Mutating a minibinder against an arthropod AP complex sigma subunit

A phenylalanine on a helix of the target, the AP complex subunit sigma from Arthropoda, offers its aromatic ring to an 88-residue minibinder. Hydrophobic and acidic side chains lie beside it, and a nearby strand and loop supply positive charge. All structures and changes in binding described here are computed, and none is measured.

Target sequence: MMQFMLLFSRQGKLRLQKWYVAHPDKLKKKITRELITTILARKPKMSSFLEWKDVKVVYKRYASLYFCCAIEQNDNELLTLEIIHRYVELLDKYFGSVCELDIIFNYEKAYFILDELLVGGEIQETSKKNVLKAIAAQDLLQEVSYGDVPIEL

Starting binder: GLSSEINVELTPKEEAMLKRILEAAAAGDRAALRRALEAVIRAGGETRYRVLEALKQIMKNNIRDAFGIELSPENMELILDVAYEINQ

Co-folded model of the target and the binder:
């Protein structure tokens, strides 16, 4: 199962994190810092796959953002890379050429989109159409909850 | 004007809010930048959406002359840093 996903900038600044395993916050910060440093030290053309400590790491850069997943040794690296690509496609569709600013100001939506793909580190939904439908339904529910103040996309 | 370049129509108040963000970033003034970004967040609703969308378009399209204000890559990174600090 997937252990965690990180989004971070080319400058090594964390933008989003999702953990599917329990760790104390101090350990999460240490793992995050060490892994980001390791990935950013690699040459841009090196493999998207990395053996790191007791996990396999799958990462990919899209514009200014790095997407990074840690998976167990028996998990499928290629499937994990497909999940990263699908998440980027959904973010691009929702935000329009997703960038760091989108994630920073709309982190709750970024988490919602990720949670439509993965629950407990397991793949739930891979259909782009179905995920976009769930997002649209969630946006409508939030609009109703705020009464007469519409939330613009 | 700027609105024709970024496909976002801003009210004069919203333009002033955006201008304050760009001025503070260009000056490297973190405190002013934080205040300018917080004002947009407090406004909420359509104002928050339109101003942040305009800012996004400026940064994504590398528009360096908005309101006669030049932004370096370092100034743009400062905007991201301060925005992240606010949302922690």
């Amino acid at each position: 199962m997937m252990q965690f996903m990180l989004l971070f900038s080319r400058q090594g600044k964390l933008r989003l994190q999702k953990w599917y395993v329990a760790h104390p916050d101090k350990l999460k910060k240490k793992i995050t810092r060490e892994l980001i440093t390791t990935i950013l030290a690699r040459k841009p053309k090196m493999s998207s796959f990395l053996e790191w400590k007791d996990v396999k790491v799958v990462y990919k850069r899209y514009a200014s953002l790095y997407f990074c997943c840690a998976i167990e040794q028996n998990d499928n690296e290629l499937l994990t890379l497909e999940i990263i690509h699908r998440y980027v496609e959904l973010l691009d569709k929702y935000f329009g050429s997703v960038c760091e600013l989108d994630i920073i100001f709309n982190y709750e939506k970024a988490y919602f989109i990720l949670d439509e793909l993965l629950v407990g580190g397991e793949i739930q939904e891979t259909s782009k159409k179905n995920v976009l439908k769930a997002i649209a339904a969630q946006d409508l529910l939030q609009e109703v909850s705020y009464g007469d103040v519409p939330i613009e996309l | 004007g700027l609105s024709s370049e970024i496909n976002v129509e801003l009210t004069p108040k919203e333009e002033a809010m955006l201008k304050r963000i760009l001025e503070a970033a260009a000056a490297g003034d973190r405190a002013a930048l934080r205040r300018a970004l917080e004002a947009v967040i407090r406004a909420g609703g359509e104002t928050r959406y339109r101003v942040l969308e305009a800012l996004k378009q400026i940064m994504k399209n590398n528009i360096r002359d908005a309101f006669g204000i030049e932004l370096s890559p370092e100034n743009m990174e400062l905007i991201l840093d301060v925005a992240y600090e606010i949302n922690q």

That ring is the target's Phe105. The starting binder meets the site mainly with helices 4 and 5, joined by Ile41 from helix 3. Each design makes one mutation in the current lead, the best binder up to that point, and is compared with it.

Design 1. What happens to affinity for the target when N87L is introduced into the binder? Prediction: affinity rises sharply. On binder helix 5, Asn87 only grazes the target's Ile104, Phe105 and Tyr107, whereas Leu87 settles against them. A nonpolar side chain probably suits this hydrophobic patch better than a polar amide does. N87L is carried forward in the current lead.

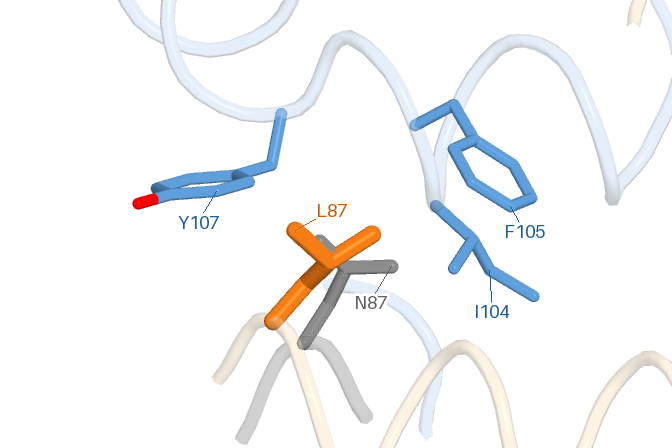
N87L with target Ile104, Phe105 and Tyr107; in close-ups the old side chain is gray, the new one orange and the target's residues blue. Dashes in these pictures mark polar contacts in a single prediction; only those that persist from model to model count as bonds in the text.

Design 2. True or false: D81Y weakens binding to the target. Prediction: true, it becomes much weaker. Asp81, on binder helix 5, forms salt bridges with the target's Lys13 and Arg15, while Tyr81 finds no lasting contact. Losing the negative charge is a likely cause. Elsewhere, binder Leu55 leaves target Leu101, and binder Lys56 gains contact with that leucine but loses its hydrogen bonds to the backbone of target Phe95 and Gly96.

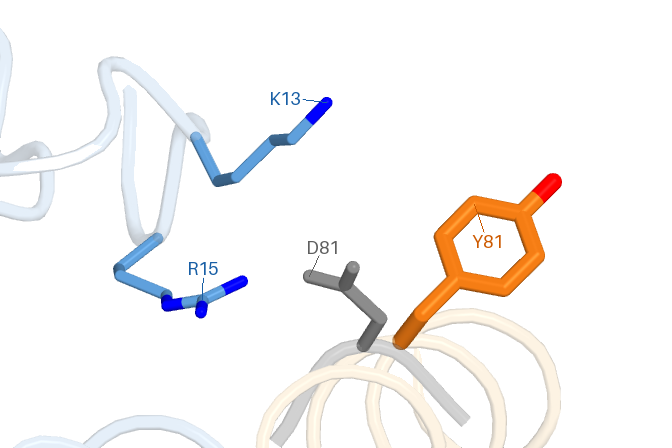
D81Y with target Lys13 and Arg15.

Design 3. Good or bad for binding: Y84E? Prediction: very bad. Tyr84, on binder helix 5, lies against the target's Leu14, Arg15 and Ile104. With glutamate there, the binder cannot be placed reliably on the target, so the new contacts are unknown. A smaller, charged side chain plausibly fails to replace the ring's broad packing surface.

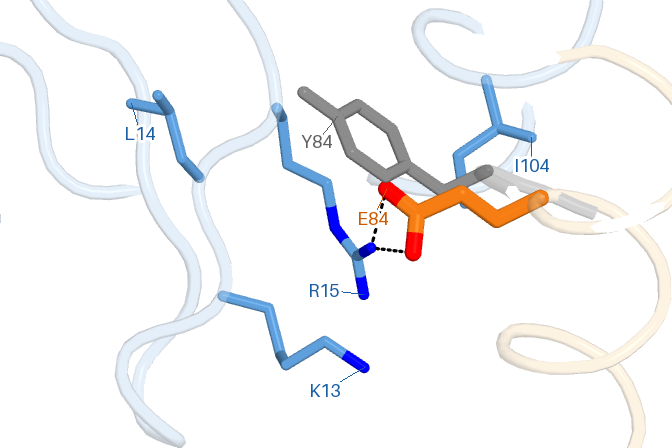
Y84E with target Lys13, Leu14, Arg15 and Ile104.

Design 4. In brief, what is the expected effect of D81W on binding? Prediction: it is expected to diminish binding greatly. Binder Asp81's salt bridges to target Lys13 and Arg15 give way to a tryptophan that merely brushes target Leu14 and Arg15. Binder Lys56 loses target Phe95, Gly96 and Cys99 while gaining Leu101, and binder Leu80 picks up target Arg15. As with tyrosine, aromatic bulk seems a poor substitute for charge pairing.

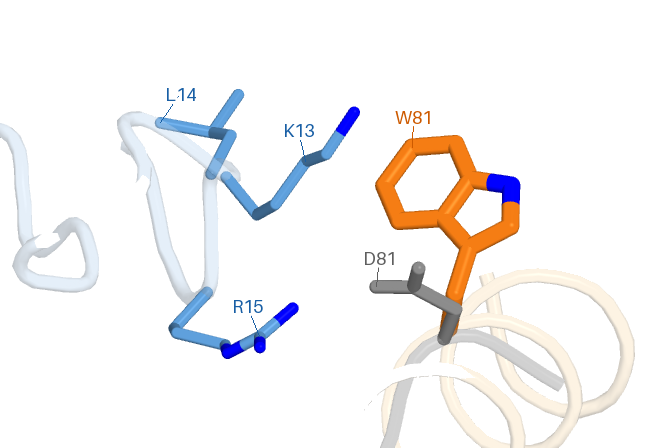
D81W with target Lys13, Leu14 and Arg15.

Design 5. What happens to affinity when the binder takes A83M? Prediction: affinity falls steeply. Ala83, on binder helix 5, touches target Phe105. Met83 reaches target Ile104 as well, but the binder shifts. Its Ile41 and Arg48 lose their hold on Phe105, and its Leu55 leaves target Leu101. New contacts form, from binder Leu55 and Lys56 to Phe105 and from binder Met59 to Leu101, yet apparently do not compensate. The longer side chain probably wedges into a space that fits alanine.

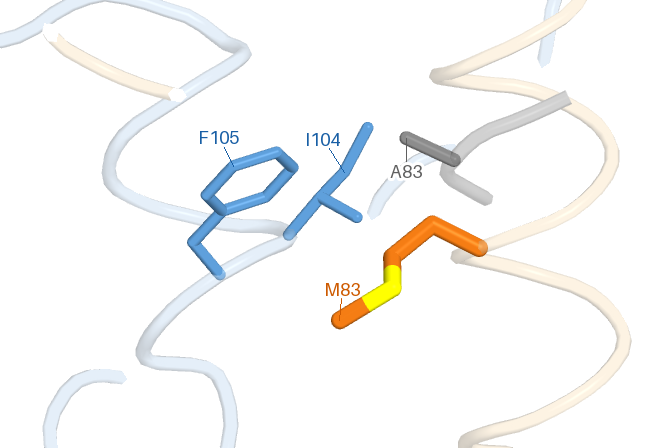
A83M with target Ile104 and Phe105.

Design 6. True or false: L52Y loosens the binder's hold on the target. Prediction: false, the hold becomes stronger. Leu52, on binder helix 4, contacts only target Phe105. Tyr52 keeps that contact, extends across target Leu101 and Asp102, and hydrogen-bonds to Asp102 and Asn106. The ring appears to suit the nonpolar surface while the hydroxyl serves its polar edge. L52Y joins N87L in the current lead.

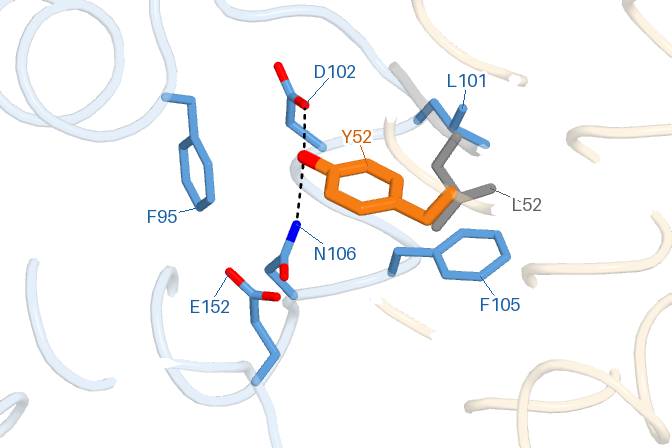
L52Y with target residues including Leu101, Asp102, Phe105 and Asn106.

Design 7. Is L87G good or bad for binding? Prediction: very bad. Binder Leu87 covers target Ile104, Phe105 and Tyr107, while glycine scarcely reaches Tyr107. Hydrogen bonds from binder Tyr52 to target Asn106 and from binder Lys56 to target Gly96 also go, as does binder Tyr84's contact with Ile104. The position again seems to need hydrophobic bulk, and glycine may also destabilize the helix.

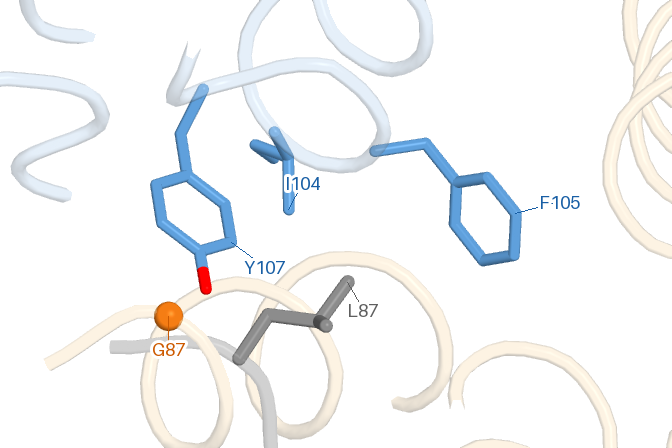
L87G with target Ile104, Phe105 and Tyr107.

Design 8. What effect on binding should we expect from S72T? Prediction: essentially none. Position 72 lies in a binder loop, where neither serine nor threonine keeps contact with the target, so the added methyl group probably has nothing to engage. The current lead keeps Ser72.

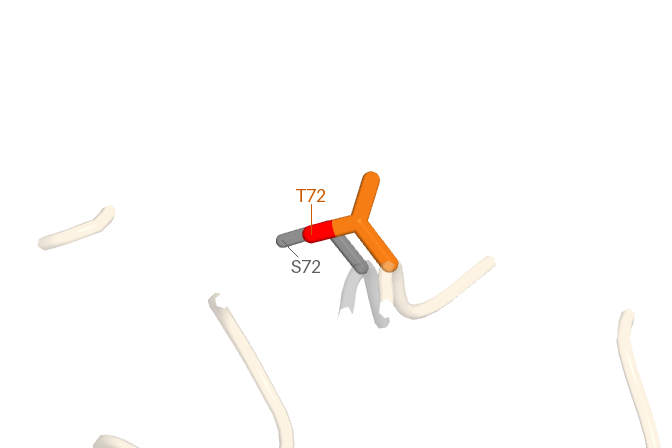
S72T, with no target residue close enough to draw.

Design 9. What happens to affinity when A31E is introduced? Prediction: affinity holds about steady. On binder helix 3, neither Ala31 nor Glu31 engages the target, and the new charge is presumably too distant to matter. The mutation is not kept.

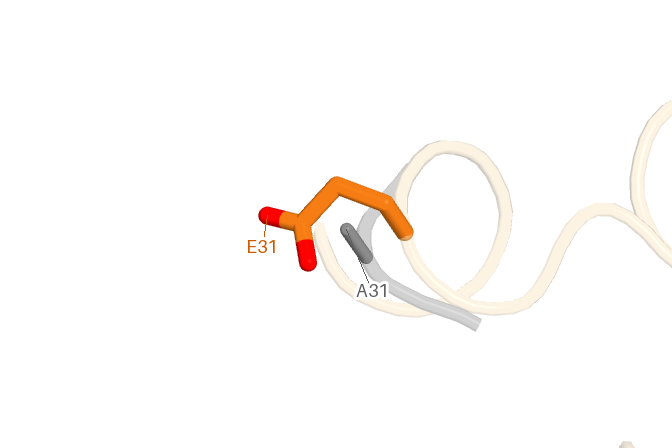
A31E, with no target residue near enough to show.

Design 10. True or false: D81S makes binding weaker. Prediction: true, it becomes weaker. Binder Asp81 pairs with target Lys13 and Arg15, but Ser81 holds on to neither, and binder Glu77 slips off target Gln11. Since a small neutral residue also fares worse than aspartate, bulk alone is unlikely to explain the losses here. Serine, tyrosine and tryptophan all lack the negative charge.

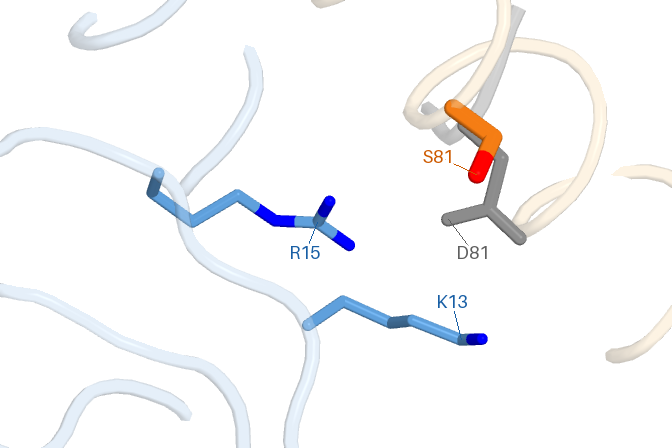
D81S with target Lys13 and Arg15.

Design 11. Good or bad for binding: E9P? Prediction: neither. Glu9 sits in a binder loop with no persistent target contact, and Pro9 makes none either. Proline restricts the backbone, but this loop seems to tolerate it. The current lead is unchanged.

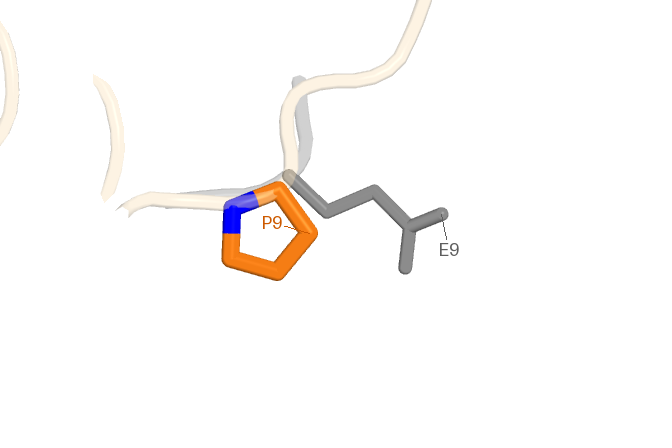
E9P, with no target residue within drawing range.

Design 12. How is Y52M expected to affect binding? Prediction: it is expected to diminish binding. Binder Met52 still rests on target Leu101 and Phe105, but lacks tyrosine's packing against target Asp102 and its hydrogen bonds to Asp102 and Asn106. This suggests that hydrophobic contact is only part of what Tyr52 contributes.

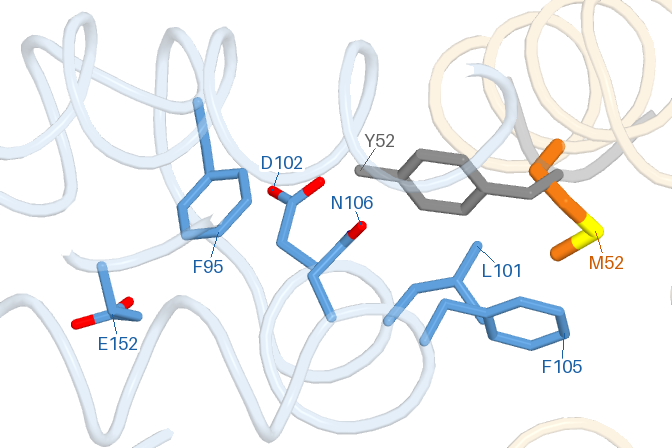
Y52M with target residues including Leu101, Asp102, Phe105 and Asn106.

Design 13. What happens to affinity with E77F in the binder? Prediction: affinity stays roughly level. Glu77, on binder helix 5, touches target Gln11 and forms a salt bridge with target Arg15, but also sits near the like charge of target Glu100. Phe77 keeps only the Gln11 contact. Removing an attraction and a repulsion together may cancel out. The current lead keeps Glu77.

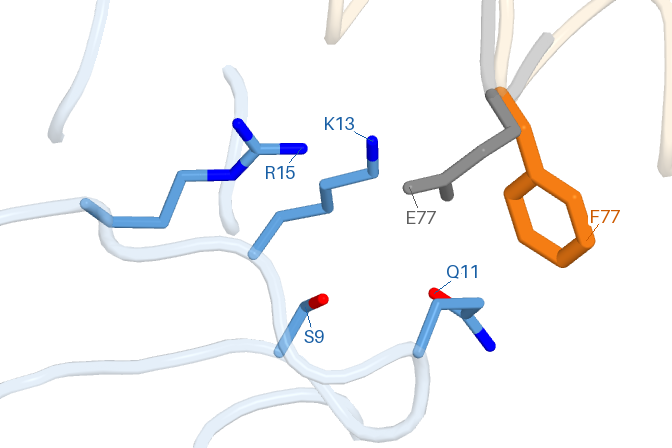
E77F with target Ser9, Gln11, Lys13 and Arg15.

Design 14. True or false: K60A weakens binding to the target. Prediction: false; binding barely shifts. In the current lead, Lys60 on helix 4 leans on Ser97 in a target loop, while Ala60 has no stable contact. That interaction seems to contribute little. The mutation is not carried forward.

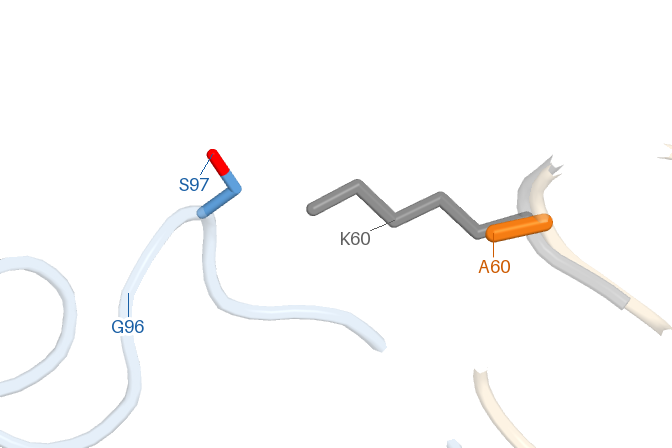
K60A with target Gly96 and Ser97.

Design 15. Is Y52T good or bad for binding? Prediction: bad. Binder Thr52 retains contact with target Phe105 but loses tyrosine's interactions with target Leu101, Asp102 and Asn106. Threonine also has a hydroxyl, but is probably too short to deliver it to the same partners.

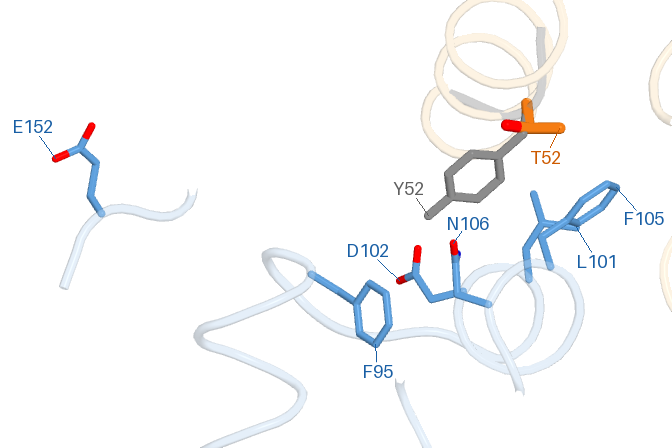
Y52T with target residues including Leu101, Asp102, Phe105 and Asn106.

Design 16. Briefly, what is the expected effect of L55H? Prediction: it is expected to reduce binding. On binder helix 4, Leu55 and His55 both sit against target Leu101, so the contacts do not explain the difference. The more polar histidine may be a poorer partner for leucine.

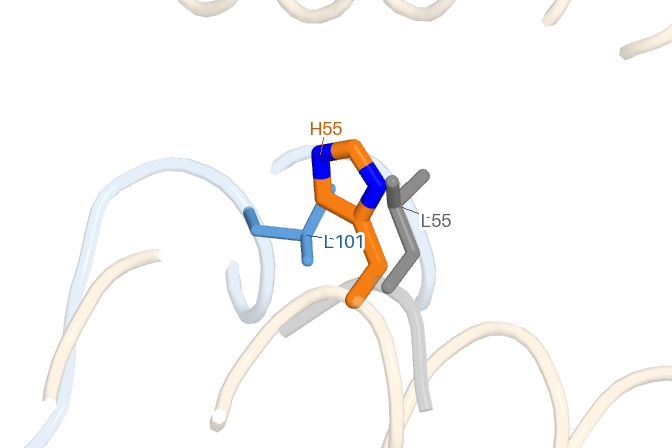
L55H with target Leu101.

The best binder overall is design 6, which carries N87L and L52Y and is predicted to bind far better than the starting binder.

Final binder: GLSSEINVELTPKEEAMLKRILEAAAAGDRAALRRALEAVIRAGGETRYRVYEALKQIMKNNIRDAFGIELSPENMELILDVAYEILQ

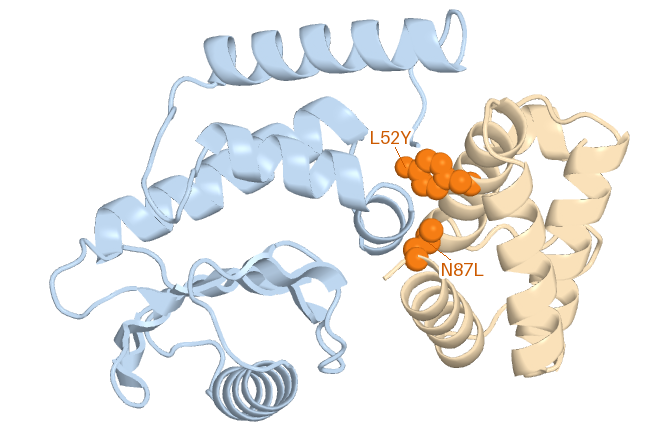
The whole final complex, with the target pale blue, the binder pale orange and the changed side chains, Tyr52 and Leu87, as orange spheres.

What does this target want from a binder? The predictions favor close hydrophobic cover of its Leu101, Ile104, Phe105 and Tyr107. Binder position 87 does best with leucine among the residues tried, and position 52 with tyrosine, whose length lets it both pack and hydrogen-bond to target Asp102 and Asn106. They also favor keeping the binder's acidic Asp81 opposite target Lys13 and Arg15, along with its aromatic Tyr84, nonpolar Leu55 and small Ala83. Binder Ile41 and Leu80 add packing, Arg48 and Lys56 hydrogen-bond to the target backbone, and Lys56 pairs with target Asp102, though no mutation tests these positions directly.

The predictions disfavor removing the charge at binder position 81, adding bulk at 83, or replacing well-packed side chains with smaller or more polar ones. The mutations tried at 60 and 77, and away from the interface at 9, 31 and 72, leave computed binding about where it was.